Student: Which surface of the target, a nonstructural protein from an unclassified Microvirus, does this 94-residue minibinder cover?

Target: MTKYLYAIHDKLAGIYSAPFALNPKTAQRTFDFMAKERNEQDCKDQRIVYLGMYDDETGTIVMTDTITEVYDLEKEWGRKHEN

Starting binder: SLEELLEEIAEAFREWKKSGGFVIKETSAGIALYLSYDDEENAARVVVPVVVPDSNSSGALKIKVIELLVPLDEDPEEFAELILEEILKKRAEN

Modelled complex:
Amino acid sequence: MTKYLYAIHDKLAGIYSAPFALNPKTAQRTFDFMAKERNEQDCKDQRIVYLGMYDDETGTIVMTDTITEVYDLEKEWGRKHEN
Amino acid sequence: SLEELLEEIAEAFREWKKSGGFVIKETSAGIALYLSYDDEENAARVVVPVVVPDSNSSGALKIKVIELLVPLDEDPEEFAELILEEILKKRAEN
Repeated sequence: MTKYLYAIHDKLAGIYSAPFALNPKTAQRTFDFMAKERNEQDCKDQRIVYLGMYDDETGTIVMTDTITEVYDLEKEWGRKHEN
Repeated sequence: SLEELLEEIAEAFREWKKSGGFVIKETSAGIALYLSYDDEENAARVVVPVVVPDSNSSGALKIKVIELLVPLDEDPEEFAELILEEILKKRAEN
């Protein structure tokens, strides 16, 4: 199965988390859960970046040449907690 | 088919417009689209990873990322054609 590799980037500290792999069909649910269930401080200055693809049957990794933001945890936390 | 891919991309854009927030769509061709809103440009921000041959390493693959800003009032079918054109352009460059 092909999984997508991501990391959480703390934009203030300039630090990337350990990479984690998700099924692309359910990745949005995982990101939305993070934004909904974390407190505000844990989402502040945080974004999720895309790193590449991982095939869990062959162990092969295909890397992006450009680390790209795919989910803004701070912004989505605000959106999910408005009202 | 190419027609199915175009329709899936157009539907991702329609779905995003209804959501107003964030959408990830994986098409049946295994192409993922990440749609979000760019506040500064007042536009849709679209990210599409594309697998291509690594020109620096024979037989290897790499991923190039398409990142675009698209007007909010863009027609979904024209959006789909734009995204497909960009995917094909990235593949042809390698």

Tutor: It covers target strands bearing Y4, Y6, Y50, V62 and V70, the loop around D65, and helical residues including Q28 and K75. All structures and binding effects here are computed, not measured.

Student: Binder I63 rests against target Y50, G52, M53 and V62 through T64, while E74 has no stable contact. Would I63S/E74V be an upgrade?

Tutor: Yes, a predicted upgrade, and it becomes the current lead. S63 keeps the backbone pairing with target M63 and D65 and adds hydrogen bonds to Y50 and T64. V74 stays uninvolved, so those bonds are the likelier cause, though the mutations come together.

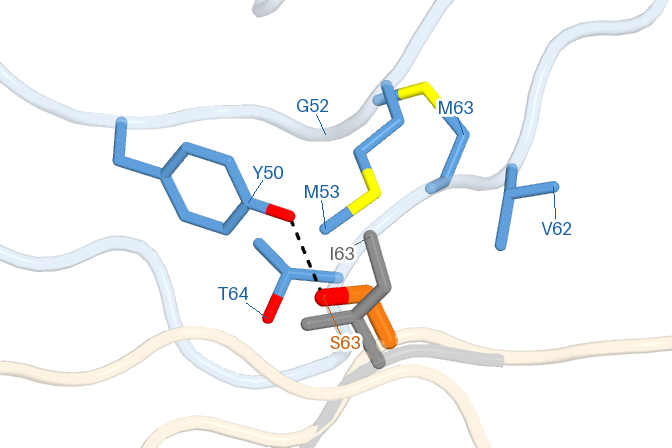
I63S is shown beside target Y50, M53 and T64, with the old side chain gray, the new orange and target residues blue. Throughout, dashed lines are the polar contacts of just the one model drawn; the description keeps to bonds found in a majority of the models.

Student: Binder W16 has no lasting partner, and S63 bonds to target Y50. Should W16F/S63I be avoided?

Tutor: Yes, predicted binding drops. Isoleucine regains its broader packing but loses that bond. This fits a preference for serine, although F16 could also disturb the binder's helix.

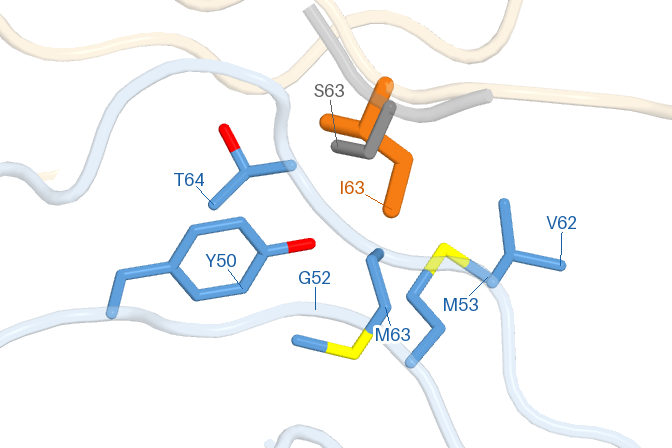
S63I is shown with target Y50, M53 and T64.

Student: Binder loop residue D39 forms a salt bridge with target K75. What's the verdict on D39N?

Tutor: No real change is predicted, so the current lead stays. N39 hydrogen-bonds to target K75, suggesting that a neutral polar partner suffices.

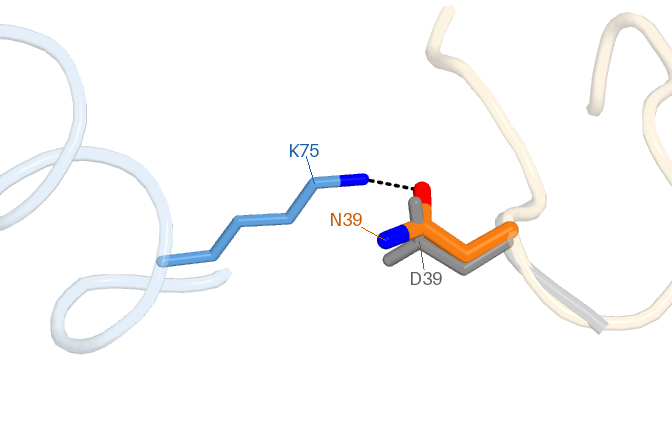
D39N is shown with target K75.

Student: Binder G21 grazes target E76 and R79, and R45 bonds to the backbone of target E69. Does G21W/R45Y compromise recognition?

Tutor: Yes, modelled recognition suffers. W21 leans on target R79, but Y45 loses the backbone bond. Either that loss or bulk in the binder's loop could be responsible.

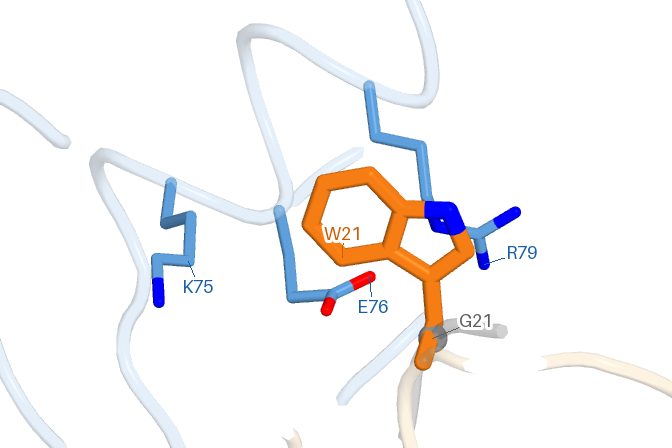
G21W is shown with target K75, E76 and R79.

Student: Suppose someone swaps in I31T/S63V, where I31 skims target Y4 and S63 bonds to target Y50. Is that an upgrade?

Tutor: No, a predicted downgrade. T31 remains peripheral, while V63 touches target Y50 without a hydroxyl to bond with it. That again points to serine, without isolating it.

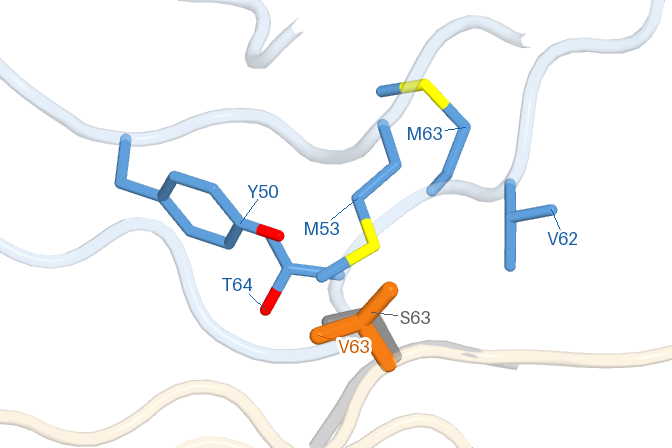
S63V is shown with target Y50, V62 and T64.

Student: Binder loop residue F22 nestles against target Q28, F31, V70 and Y71. Should F22Y be avoided?

Tutor: No, it boosts predicted binding and joins the current lead. Y22 trades packing against target Q28 and F31 for D72 and E76, keeping its backbone bond to Q28. A new hydrogen bond to the backbone of target D72 probably helps anchor the ring.

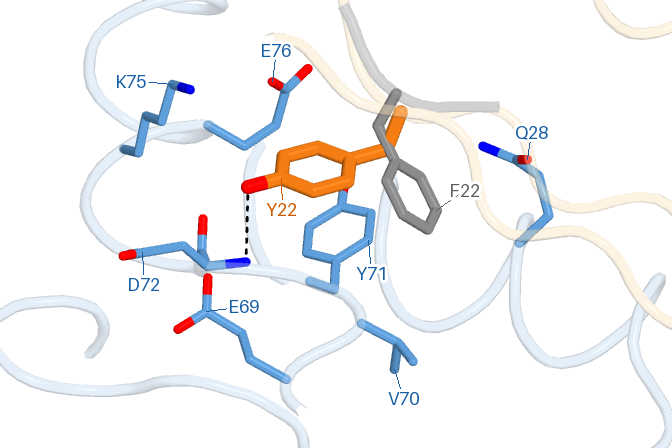
F22Y is shown with target Q28, Y71, D72 and E76.

Student: Binder R45 bonds to target E69's backbone, and V47 sits against target T68. What's the verdict on R45K/V47M?

Tutor: Unfavorable: weaker binding is expected. M47 extends to target E69 and V70, but K45 holds no stable contact. The shorter lysine may miss a bond that extra packing cannot replace.

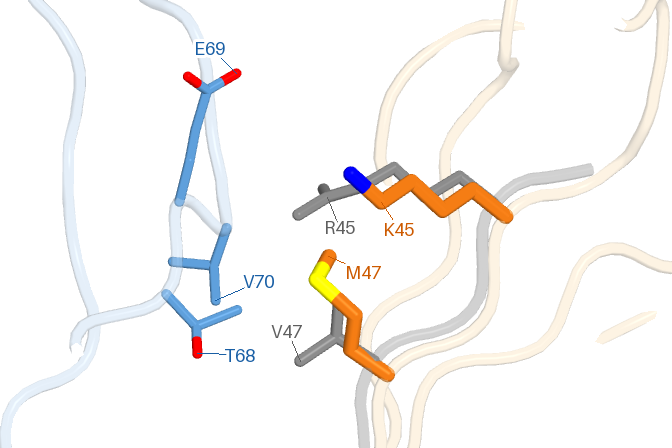
R45K/V47M is shown with target T68, E69 and V70.

Student: Binder A32 touches target P24 and Y4, with a backbone bond to the latter, and V65 meets target Y50, T66 and T68. Does A32P/V65I compromise recognition?

Tutor: No, predicted recognition improves, making this design the current lead. P32 retains only packing against target Y4, and I65 only against target Y50. Binder V51 picks up target V62, but the contacts, mostly losses, don't explain the gain.

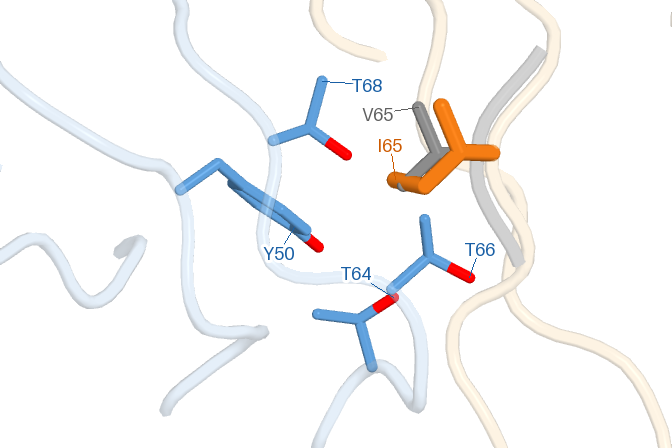
V65I is shown with target Y50, T66 and T68.

Student: Binder G30 makes a backbone hydrogen bond to target Y4. Would G30P be an upgrade?

Tutor: No, a large predicted downgrade. P30 hardly reaches target Y4 and the bond disappears. Proline lacks an amide hydrogen and restricts the backbone, and either could matter in this strand.

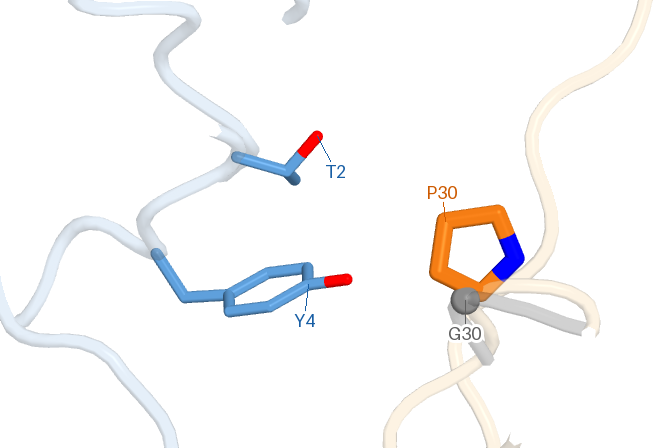
G30P is shown with target T2 and Y4.

Student: Binder L61 lies against target V62. Should L61R be avoided?

Tutor: Not necessarily; it's predicted to be neutral, and the current lead keeps leucine. R61 preserves the contact, presumably through the nonpolar stem of its side chain.

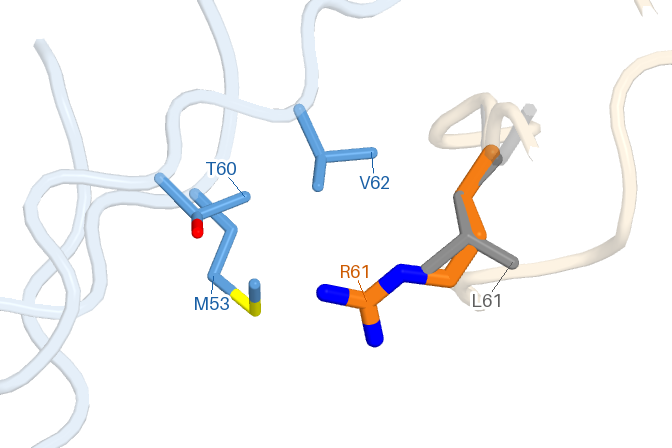
L61R is shown with target M53, T60 and V62.

Student: Binder Y22 bonds to target Q28 and D72, while K64 pairs with target D65. What's the verdict on Y22R/K64R?

Tutor: Very unfavorable: much weaker predicted binding. R22 gains a salt bridge to target E76 but loses both hydrogen bonds and the packing against V70 and D72. R64 keeps its salt bridge, so losing tyrosine is the likelier cause.

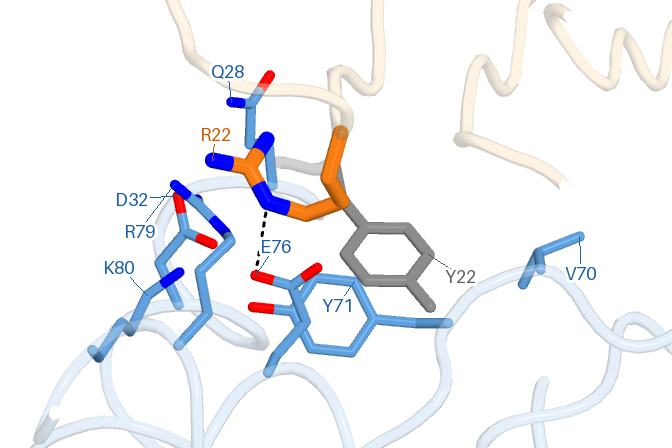
Y22R is shown with target Q28, V70, Y71 and E76.

Student: Binder R45 reaches target E69's backbone, and K62 forms a salt bridge with target D65. Does R45Q/K62H compromise recognition?

Tutor: Yes, severely, in the prediction. Q45 has no lasting partner, and H62 only brushes target V62 and M63. Both long, positive side chains may matter, but their contributions can't be separated.

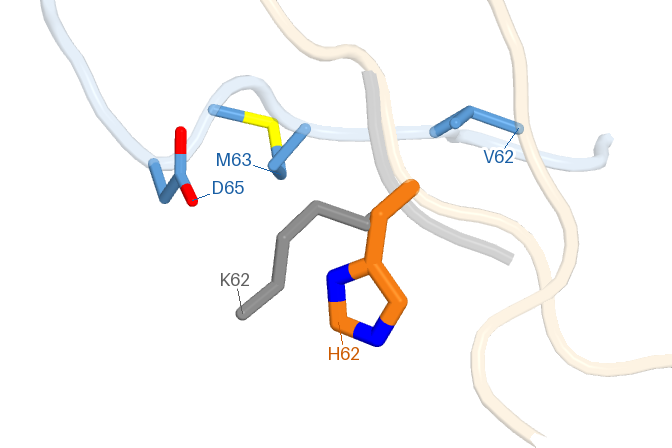
K62H is shown with target V62, M63 and D65.

Student: Suppose someone tries Y34F/K64R, where Y34 hydrogen-bonds to target Y6 and K64 pairs with target D65. Is that an upgrade?

Tutor: No, a computed downgrade. F34 still lies against target Y6 and V70 but lacks the bonding hydroxyl, and here R64 scarcely meets target D65. Either polar loss could account for it.

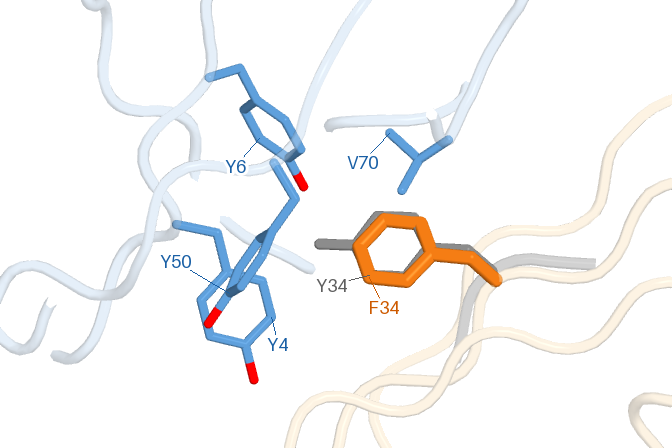
Y34F is shown with target Y6 and V70.

Student: Binder G21 lies near target E76 and R79, while I24 fits against target P24, A27, Q28 and F31. Should G21D/I24M be avoided?

Tutor: Yes, expected binding falls. M24 keeps those contacts and adds target Y71. D21 pairs with target R79 but also approaches the negative E76, so repulsion or the loss of glycine's flexibility may outweigh the additions.

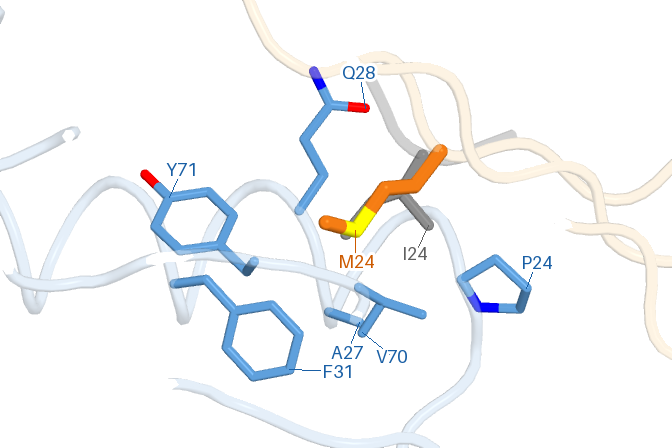
I24M is shown with target P24, Q28, F31 and Y71.

Student: Binder P49 rests on target Y50. What's the verdict on P49W?

Tutor: Strongly unfavorable for predicted binding. No reliable bound arrangement emerges, so the new contacts are unknown. Tryptophan may simply be too large here.

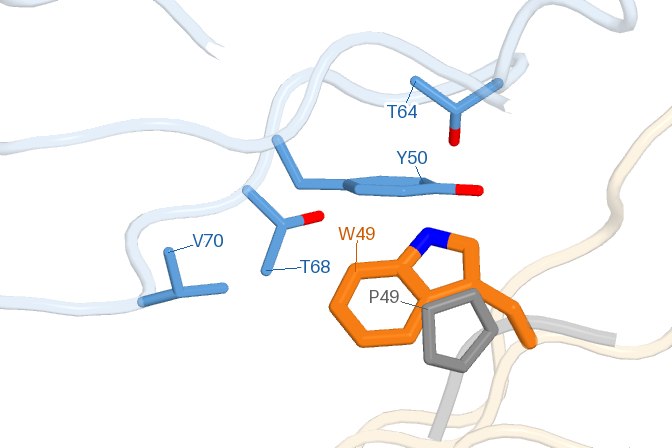
P49W is shown with target Y50, T64, T68 and V70.

Student: Does G21L alone compromise recognition, given that this glycine only skims target E76 and R79?

Tutor: Yes, modelled recognition weakens. L21 meets target R79, while binder Y22 loses its packing against target D72. Tryptophan and aspartate here also appear in poorer designs, suggesting the loop needs glycine's smallness or flexibility.

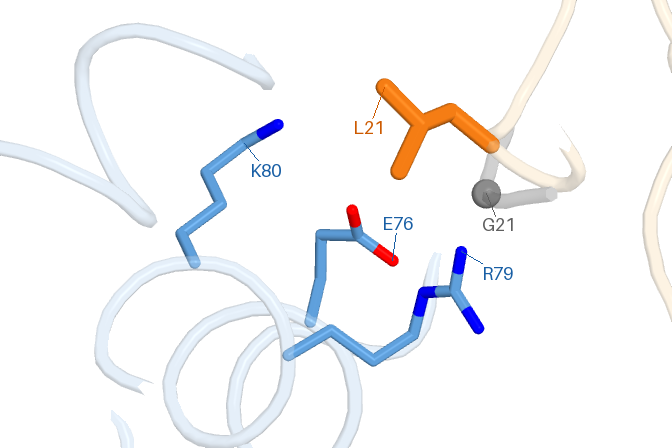
G21L is shown with target E76, R79 and K80.

Student: Binder P32 touches target Y4, and S63 bonds to target Y50 and T64. Would P32K/S63T be an upgrade?

Tutor: No, a steep predicted downgrade. The binder can't be placed with confidence, so contacts offer no explanation. Threonine keeps a hydroxyl, but its branching, or the loss of proline, might spoil the fit.

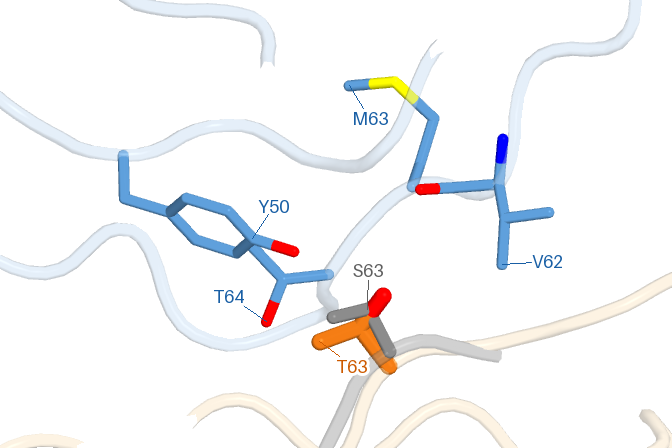
S63T is shown laid onto the earlier design's pose, with target Y50, V62, M63 and T64.

Student: Binder V23 makes only glancing contact with target Q28. Should V23S be avoided?

Tutor: Yes, predicted binding drops sharply. S23 is just as peripheral, but binder Y22 shifts its bonding from target D72 to E69 and E76, and binder Y37 loses its backbone bond to target K75. Valine suits strands and may hold the neighboring residues in place.

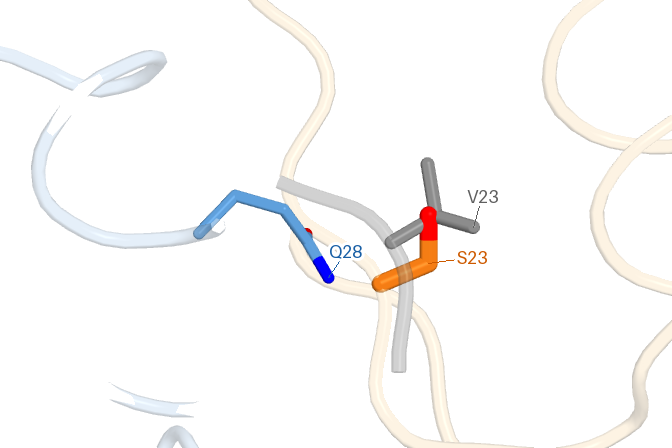
V23S is shown with target Q28.

Student: Which design comes out best overall?

Tutor: The one carrying I63S/E74V, F22Y and A32P/V65I. It is predicted to bind far better than the start, with a confidently modelled interface.

Final binder: SLEELLEEIAEAFREWKKSGGYVIKETSAGIPLYLSYDDEENAARVVVPVVVPDSNSSGALKSKIIELLVPLDVDPEEFAELILEEILKKRAEN

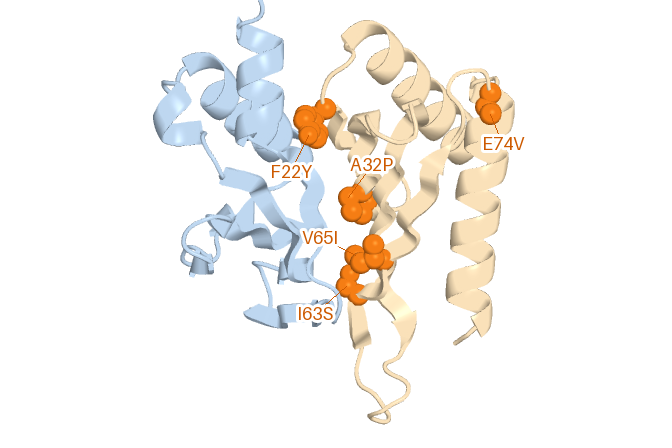
The final complex is shown with the target pale blue, the binder pale orange and side chains that differ from the start as orange spheres.

Student: What does this target want from a binder?

Tutor: The predictions favor close packing combined with well-placed hydroxyls: binder Y22 bonding to target D72's backbone, S63 to target Y50, and probably Y34 to target Y6. Nonpolar binder I24 covers the target's helix around Q28, P32 meets target Y4, and P49 and I65 meet target Y50.

They also appear to favor binder R45 for target E69's backbone and lysines at binder positions 62 and 64 for target D65, though that evidence comes from paired mutations. Binder positions 39 and 61 tolerate replacements that preserve their contacts.

They disfavor bulk at binder positions 21 and 49, proline at 30, serine at 23 and probably branched side chains at 63. Extra contacts alone don't ensure better predicted binding, and residues that hardly meet the target, such as binder G21 and V23, can still be worth keeping.